# An antibody Fv against a NIPSNAP domain

The starting design is an antibody Fv that straddles a helix of its target, a NIPSNAP domain-containing protein from Terrabacteria group bacterium ANGP1. All structures and binding changes described here are computed by a model, and none is measured.

Target sequence: MILVHQRYFAQPGLRDRVLDTRIEASRRLGELGVPRGRIWVPVGGEPGIDPAGLPDVIWECTYPDLAERERARAFQEGDQAFAAIRARQGTQLARWVREHYRLVE

Starting design: VH: EVQLVQSGAEVKKPGESLRISCKGSGYTTTYSLVSWVRQMPGKGLEWMGRIDLEYGLTNYSPSFQGHVTLSADKSISTAYLQWSSLKASDTAIYYCAREEYEGGKYLISWGQGTLVTVSS VL: DIQMTQSPSSLSASVGDRVTITCRASQSDDGILNWYQQKPGKAPKLLIYAISTLQSGVPSRFSGRLSGTDFTLTISSLQPEDFATYYCQQDYFTSVTFGQGTKVEIK

Folding the sequences together gives this model.
């Protein structure tokens, strides 16, 4: 099982806009018949944590294996509506990180 | 077909300011993005940055961050590329490219280019 | 950091030849990859959007595909009007990168 984990760091004042655009992106994934994943936002009250290291929005999704992850990605990369949502999201971000993990237990 | 019209060629001296424009005719959309692309004489294409025409949000290439300013006036469908102090190395052709998602279709249009010559 | 390696930097070919141009991203993940044609003194023209989608008015001799980490542009039978410089471009959220270009010249 493969986990894809994406951390989004919004441009100043744009956290809610990044969240809304990520929700729109996940809705489109559902329309394409691929896994939507889950969206997370931070819970307030995290004193002593370096704010520059905390994401504003997290998206994560699990896939049975890398082949299924690549198949889902192919549907996304070929979809004009998803491409437009992604381009808009890019202008809302200061930076972002994508990581892949394998399930051990 | 939609075309972008860029402002005319410029001849400038080092240290002068300049703003060039890119105006779209015939449409307005919520998802319009304008990129600026530099092409130095005899060289390839270099992405400089882009601006969201609706909200004025920008992304800059690291090579151009702090060296140019992108702006827009959505009321006239116009994007701007601006230098506060030109250098001779800014001599190039500058293209704008506008991406739009309209009626379920992705559209991309290019301006004709603006030649900027910076020499003493 | 996404970097695009485009090859070859130039090639010589005859009318009717099959031509293949390759673009490799340092990461093959979730970027929109486009192909452009540019003739001297002209603005770039979009040929292919999102790996393989031909733009309206682009001849069917042009095709794009992804195999592994390699994005390819193929011209199945080169025509006189196809002598130009070709660029790949990847749009990857916060950044856009062009390949260095491939000049297709008459043999």
């Amino acid at each position: 099982m493969i986990l894809v984990h994406q951390r989004y760091f919004a441009q100043p004042g744009l956290r809610d806009r990044v969240l809304d655009t990520r929700i729109e992106a996940s809705r489109r994934l559902g329309e394409l018949g691929v896994p939507r994943g889950r969206i997370w936002v931070p819970v307030g009250g995290e004193p002593g944590i370096d704010p520059a290291g905390l994401p504003d929005v997290i998206w994560e999704c699990t896939y049975p294996d890398l082949a299924e992850r690549e198949r889902a990605r192919a549907f996304q990369e070929g979809d004009q509506a998803f491409a437009a949502i992604r381009a808009r999201q890019g202008t809302q971000l200061a930076r972002w990180v994508r990581e892949h993990y394998r399930l051990v237990e | 077909e939609v075309q972008l019209v860029q402002s005319g060629a410029e001849v400038k001296k080092p240290g002068e300011s300049l703003r060039i424009s890119c105006k779209g005719s015939g449409y307005t959309t919520t998802y319009s993005l304008v990129s600026w692309v530099r092409q130095m004489p005899g060289k390839g294409l270099e992405w400089m940055g882009r601006i969201d025409l609706e909200y004025g949000l920008t992304n800059y290439s690291p090579s151009f961050q702090g060296h140019v300013t992108l702006s827009a006036d959505k009321s006239i469908s116009t994007a701007y590329l601006q230098w506060s102090s030109l250098k001779a190395s800014d001599t190039a052709i500058y293209y704008c490219a506008r991406e739009e998602y309209e009626g379920g279709k992705y559209l991309i249009s290019w301006g004709q280019g603006t030649l900027v010559t910076v020499s003493s | 950091d996404i970097q695009m390696t485009q090859s070859p930097s130039s090639l010589s070919a005859s009318v009717g030849d099959r031509v293949t141009i390759t673009c490799r991203a340092s990461q093959s993940d979730d970027g929109i990859l486009n192909w452009y044609q540019q003739k001297p003194g002209k603005a770039p023209k979009l040929l292919i959007y999102a790996i393989s989608t031909l733009q309206s008015g682009v001849p069917s001799r042009f095709s794009g595909r992804l195999s592994g980490t390699d994005f390819t542009l193929t011209i199945s039978s080169l025509q006189p009007e196809d002598f130009a410089t070709y660029y790949c471009q990847q749009d990857y959220f916060t950044s856009v990168t062009f390949g260095q270009g491939t000049k297709v010249e008459i043999k």

Numbering runs sequentially along each chain. Binder residues carry the prefix VH or VL, and unprefixed residues belong to the target.

The VH loops cover the helical stretch from Gln80 to Thr91 and reach across to Gln11, Leu14 and Arg17. On the VL side, CDR-L3 rests on Arg86, Leu93 and Trp96, while the acidic CDR-L1 faces Arg73, Glu77, Arg86 and Arg98. Each variant is made from, and compared with, the best design so far, called the template.

## CDR-L3 and CDR-L1

VL T94L replaces a CDR-L3 threonine that lies against Leu93. With this swap, the predicted hold of the binder on the target loosens greatly, and the starting design remains the template. The model cannot place the variant reliably, so there are no new contacts to explain the loss.

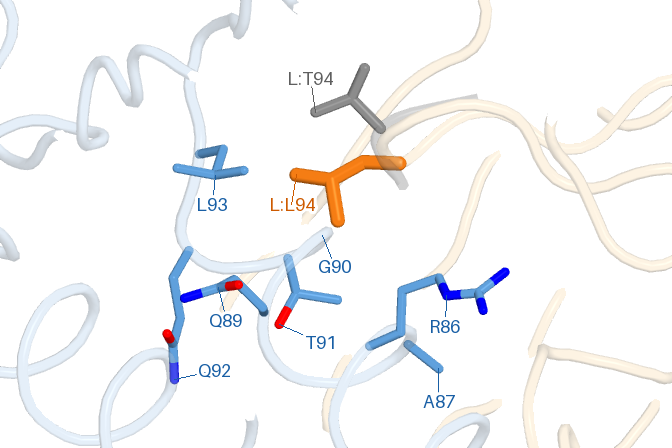
VL T94L is overlaid on the template's pose near Gly90 and Leu93, with the old side chain gray, the new one orange and target residues blue. In every panel, a dashed line is a polar contact in that particular model; a bond that most other predictions lack is treated as absent in the text.

VL I32T changes a CDR-L1 isoleucine that touches Ala83. The computed affinity of this variant, set against the template, comes out far ahead, and it becomes the new template. VL Thr32 still touches Ala83, but it also hydrogen-bonds to Glu77 through its own backbone and reaches that residue's backbone with its hydroxyl. Nearby, VL Asp30 escapes a close approach to the like-charged Glu77, though it gives up a salt bridge to Arg98 and a backbone bond to Arg86. Threonine probably suits this spot because it keeps a branched shape while offering a polar group to the end of a helix.

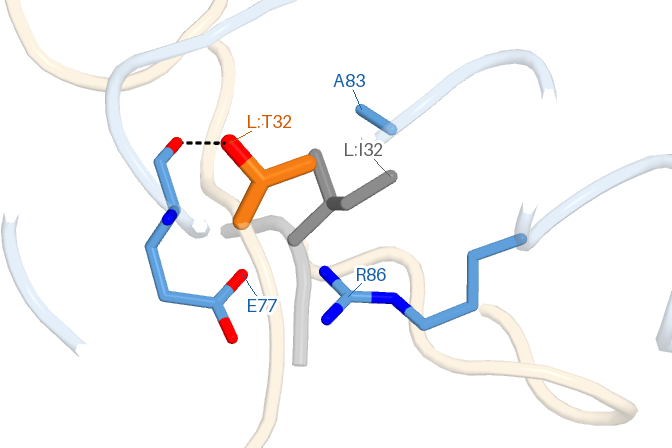
VL I32T is shown with Glu77, Ala83 and Arg86.

## CDR-H3 and CDR-L2

VH E99L and VH Y101L come together in CDR-H3, where the glutamate has no lasting contact and the tyrosine covers Gln80, Ala81 and Ala84. The variant is predicted to bind better, and both swaps pass into the template. VH Leu99 now meets Ala84, VH Leu101 keeps Ala81 and Ala84, and VH Tyr31 gains contact with Glu24 and Ala84. Some hydrogen bonds lapse, including that from VH Asn59 to Gly90. An alanine-rich helix face plausibly prefers hydrocarbon to an unpaired carboxylate, but neither swap can be credited alone.

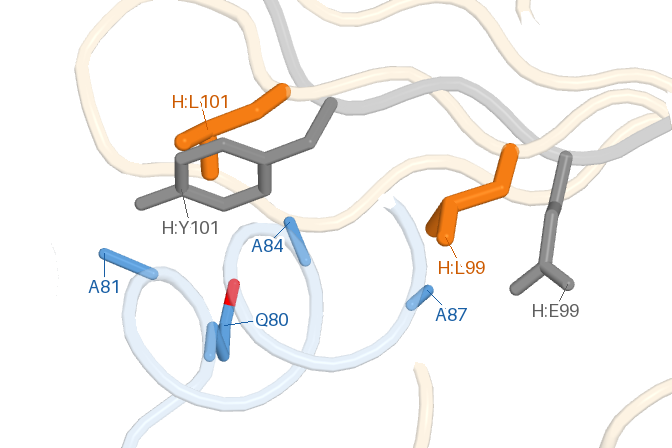
VH E99L and VH Y101L are shown with Gln80, Ala81, Ala84 and Ala87.

VL I51A trims a CDR-L2 residue that touches Glu77 in the starting design but has no persistent partner in the current template. For this variant, the modelled affinity holds roughly steady, and the swap is not kept. The alanine makes no lasting contact either, which suggests that bulk here contributes little.

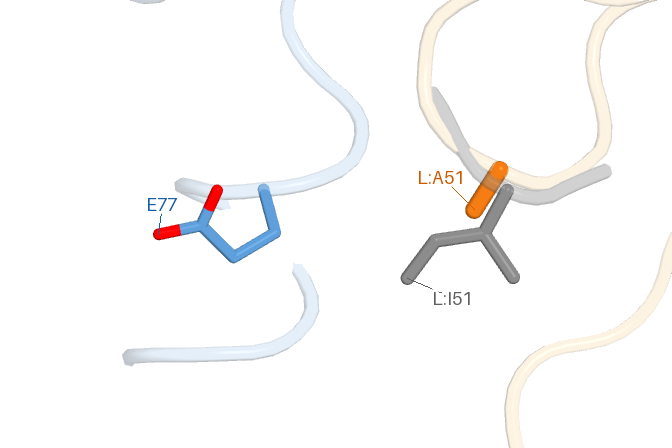
VL I51A is shown beside Glu77.

## The VH loops around Arg17 and Arg88

VH E54W puts a large ring in place of a CDR-H2 glutamate that only grazes Arg88. With it, the hold on the target is expected to loosen, so the template stands. The tryptophan finds no stable partner. VH Tyr31 gains a hydrogen bond to Arg88, but that arginine loses its salt bridge with VH Asp52 and its contact with VH Tyr55. Removing a negative charge and adding bulk may unsettle the groups that surround it.

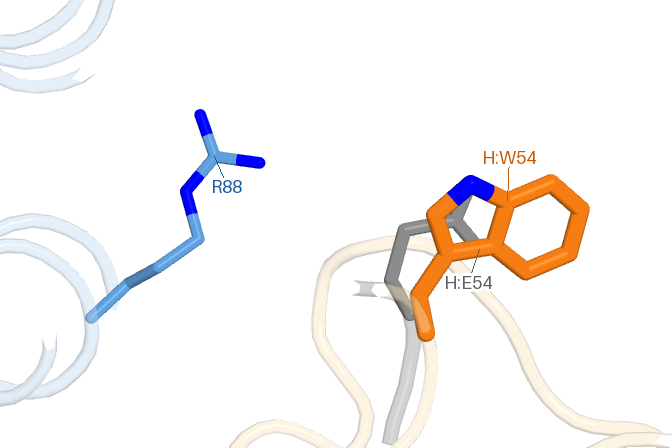
VH E54W is shown beside Arg88.

The next variant combines VH Y55D, VH T58K and VL T53N. The tyrosine lies against Arg17 and Arg88, VH Thr58 bonds to Gln11 through its backbone, and VL Thr53 has no regular contact. Its predicted affinity comes out far behind the template's, and it is set aside. VH Asp55 forms a salt bridge with Arg17, VH Lys58 keeps the backbone bond, and VL Asn53 bonds to the backbone of Gly78. However, VH Tyr31 parts from Glu24 and VH Thr30 loses its backbone bond to Arg88. The new polar links perhaps fail to repay the lost ring packing, although the swaps cannot be judged separately.

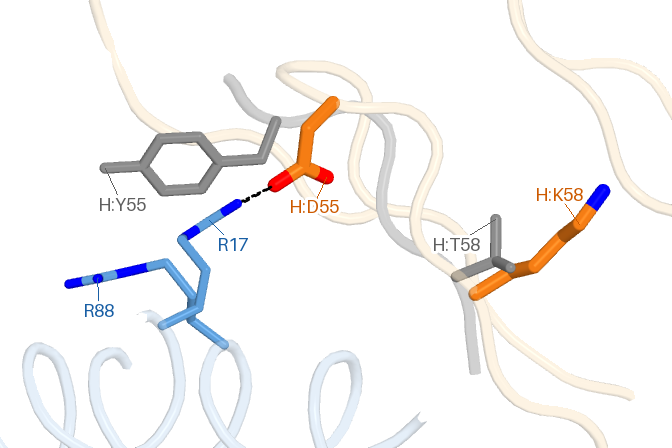
VH Y55D and VH T58K are shown with Arg17 and Arg88.

VH Y31A cuts back a CDR-H1 tyrosine that hydrogen-bonds to Glu24 and nestles against Glu24, Ala84, Ile85 and Arg88. This variant probably binds much worse, according to the model, and is dropped. The alanine holds on to none of them. Arg88 picks up VH Leu101 but loses VH Thr30, VH Leu33 and VH Asp52. A large side chain here seems both to fill space against the helix and to position Arg88 for its other partners.

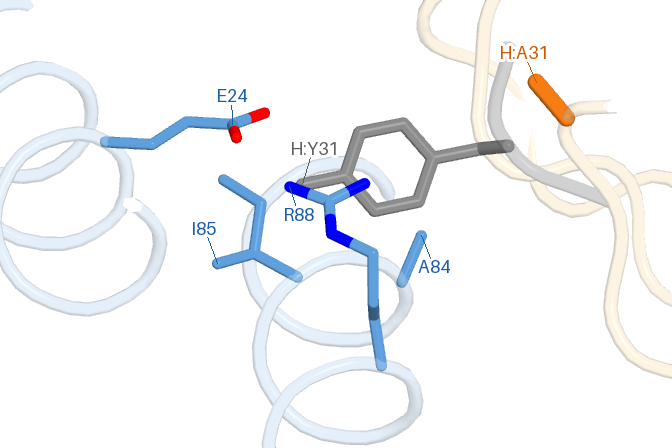
VH Y31A is shown with Glu24, Ala84, Ile85 and Arg88.

VH Y55G removes the ring that rests on Arg17 and Arg88, this time as a single swap. The computed affinity declines, and the template is retained. Glycine makes no lasting contact, and VH Leu33 also slips off Arg88. Aromatic rings pack well against the flat guanidinium group of arginine, so the tyrosine likely earns its place by spanning both residues.

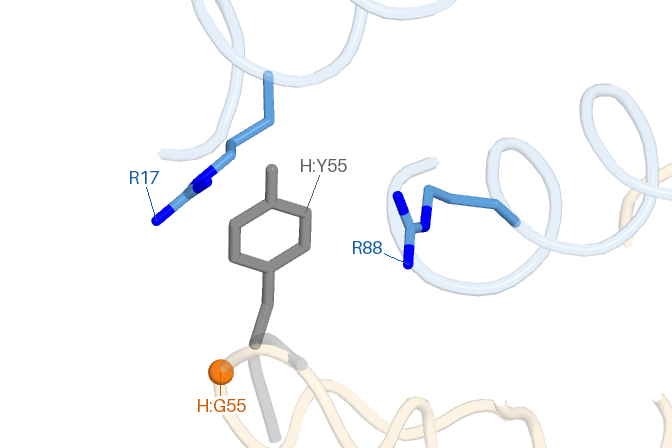
VH Y55G is shown with Arg17 and Arg88.

VH Y31P returns to the tyrosine that contacts Glu24, Ala84, Ile85 and Arg88. With proline there, the modelled hold loosens, and the swap is discarded. VH Pro31 has no steady partner, and Arg88 separates from VH Thr30, VH Asp52 and VH Tyr55. Like alanine, proline appears too short to fill the site.

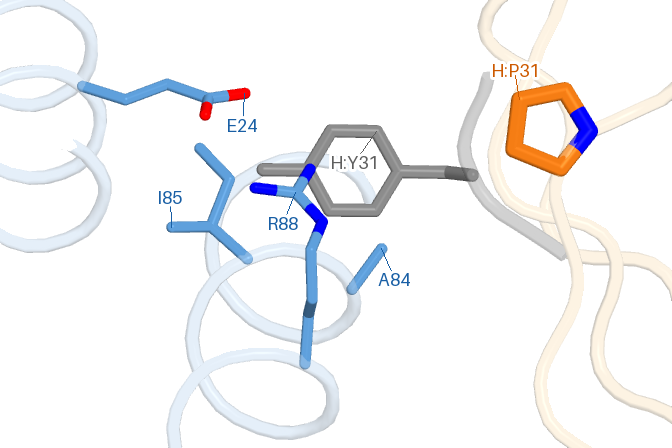
VH Y31P is shown with Glu24, Ala84, Ile85 and Arg88.

## The helix face and the arginine patch

VH L33A, VH L99I and VL D29N are made together. VH Leu33 sits on Ala87 and Arg88, VH Leu99 sits on Ala84, and VL Asp29 just brushes Arg73. The predicted affinity falls far behind that of the template, which is kept. No dependable binding pose emerges. Thinner packing on the helix is a plausible cause, but no single swap can be blamed.

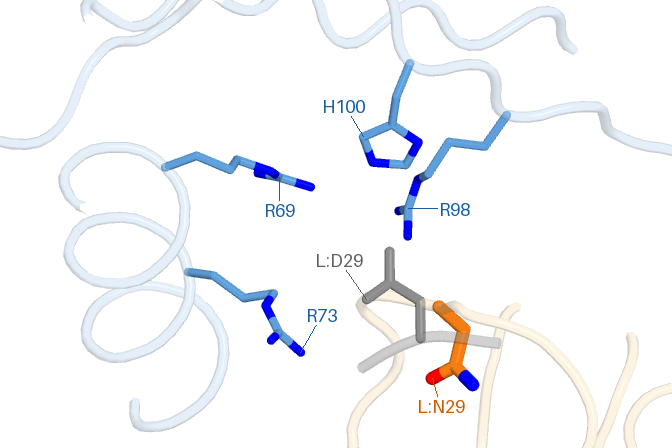
VL D29N is shown with Arg69, Arg73, Arg98 and His100.

Another variant joins VH Y55W, VH L101W and VL D30H. The tyrosine contacts Arg17 and Arg88, and the leucine contacts Ala81 and Ala84. In this template the aspartate forms salt bridges with Arg73 and Arg98 while lying close to Glu77. The variant is expected to bind far worse and is not carried forward. VH Trp55 keeps only Arg17, VH Trp101 finds no lasting contact, and VL His30 offers just a backbone bond to Arg73. New hydrogen bonds from VH Arg50 and VL Thr32 seem not to make up for the lost salt bridges and packing, whose shares in the result are unknown.

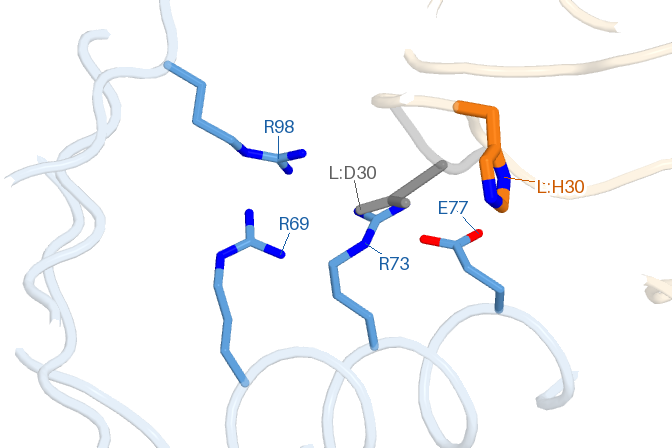
VL D30H is shown with Arg69, Arg73, Glu77 and Arg98.

VL D29Q neutralizes and lengthens the aspartate that brushes Arg73. For this variant, the computed affinity stays about level, and the template is unchanged. Glutamine touches Arg73 just as lightly, so the charge here apparently matters little in this template.

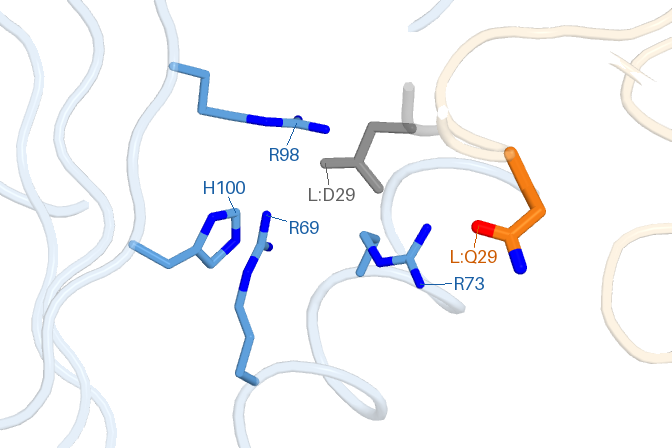
VL D29Q is shown with Arg69, Arg73, Arg98 and His100.

## The VH loops and CDR-L3

VH Y31I is combined with VL Y92D and VL T94L. VH Tyr31 contacts Glu24, Ala84, Ile85 and Arg88. VL Tyr92 lies on Arg86, Trp96 and Arg98, hydrogen-bonding to the last, and VL Thr94 touches Gly90 and Leu93. With these swaps, the predicted hold is essentially unchanged, and they are not adopted. VH Ile31 loses Glu24 but keeps the other partners, which suggests that hydrophobic bulk supplies much of what this site needs. VL Asp92 only skims Trp96, while VL Leu94 meets Leu93, Ala94 and Trp96. The leucine that is so costly alone in the starting design is accommodated here, so its effect seems to depend on context. Gains and losses may also be cancelling.

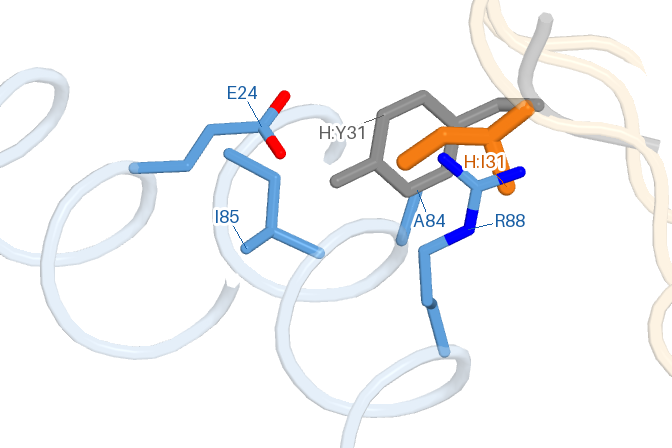
VH Y31I is shown with Glu24, Ala84, Ile85 and Arg88.

VL Y49P, VL Y92F and VL F93R alter a set of aromatic residues. The framework residue VL Tyr49 touches and hydrogen-bonds to Gln80, and VL Tyr92 contacts Arg86, Trp96 and Arg98. VL Phe93 sits among Tyr8, Arg86, Gln89, Leu93 and Trp96. The modelled affinity comes out far behind, and the template stays. The variant has no trustworthy pose, so any explanation is tentative. An arginine may be unwelcome in a largely hydrophobic pocket bordered by Arg86, and proline could distort the framework strand.

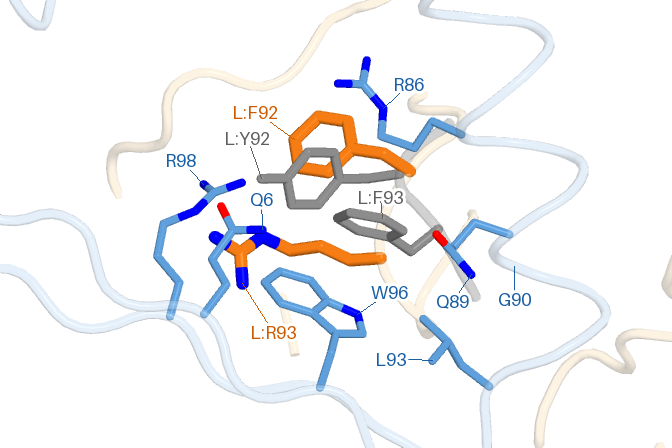
VL F93R and VL Y92F are overlaid on the template's pose near Arg86, Leu93, Trp96 and Arg98.

VH T58K, VH L101R and VL Y92D form another combination. The threonine has its backbone bond to Gln11, the leucine rests on Ala81 and Ala84, and the tyrosine lies across Arg86, Trp96 and Arg98. This variant is predicted to bind better and becomes the template. VL Asp92 now forms salt bridges with Arg86 and Arg98 while still touching Trp96. VH Lys58 preserves the backbone bond. VH Arg101 has no stable contact, but VH Tyr106 takes over Ala81 and Ala84, while VH Tyr31 loses its packing on Glu24 and Ile85. Charge pairing is an attractive explanation, though the swaps are not isolated and the same aspartate forms no such bridges in its earlier combination.

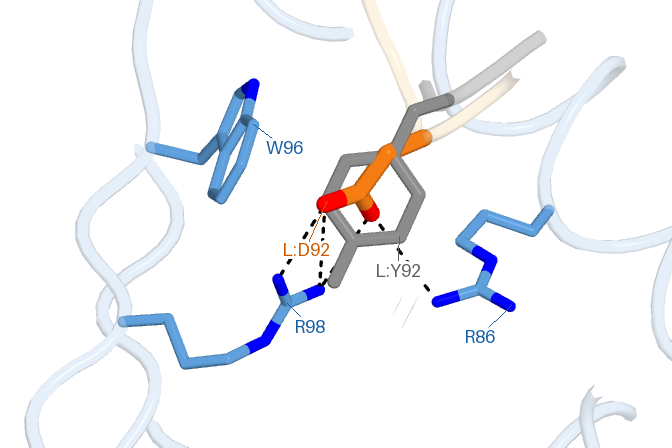
VL Y92D is shown with Arg86, Trp96 and Arg98.

## The whole interface

This last template is the best design overall. It differs from the start by VH T58K, VH E99L, VH Y101R, VL I32T and VL Y92D. Its modelled pose is confident, and its predicted binding is far stronger than that of the starting design.

Final design: VH: EVQLVQSGAEVKKPGESLRISCKGSGYTTTYSLVSWVRQMPGKGLEWMGRIDLEYGLKNYSPSFQGHVTLSADKSISTAYLQWSSLKASDTAIYYCARLEREGGKYLISWGQGTLVTVSS VL: DIQMTQSPSSLSASVGDRVTITCRASQSDDGTLNWYQQKPGKAPKLLIYAISTLQSGVPSRFSGRLSGTDFTLTISSLQPEDFATYYCQQDDFTSVTFGQGTKVEIK

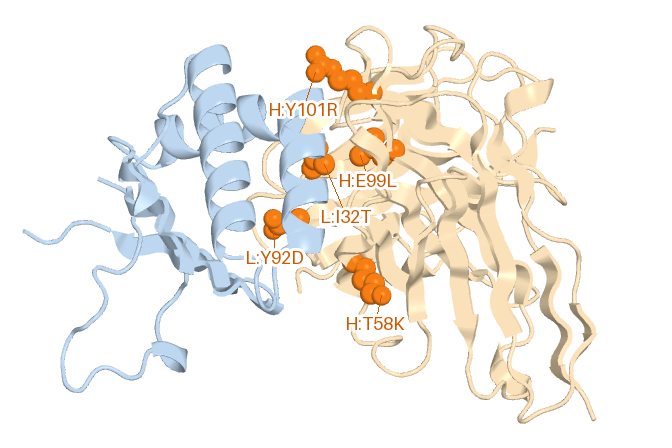
The final complex is shown with the target pale blue, the binder pale orange and the side chains that differ from the start as orange spheres.

On the helix face formed by Ala81, Ala84 and Ala87, the predictions favor hydrophobic cover, supplied by VH Leu33, VH Leu99 and VH Tyr106. They favor a bulky residue at VH 31, against Ala84 and Arg88, and tyrosine at VH 55, beside Arg17. Near Glu77 they prefer threonine to isoleucine at VL 32, the clearest gain from a single swap.

The best model also sets acidic residues, including VL Asp30 and VL Asp92, against the patch of Arg69, Arg86 and Arg98, and keeps VL Phe93 in the pocket by Tyr8, Leu93 and Trp96. The VL 29 and VL 51 positions appear tolerant of the single swaps tried there.

The predictions argue against alanine or proline at VH 31, removal of the ring at VH 55 and tryptophan at VH 54, and they make leucine at VL 94 a risk. Less certainly, since these swaps occur only in combinations, they discourage shrinking VH Leu33, removing the charge of VL Asp30 or putting a positive charge in the VL Phe93 pocket.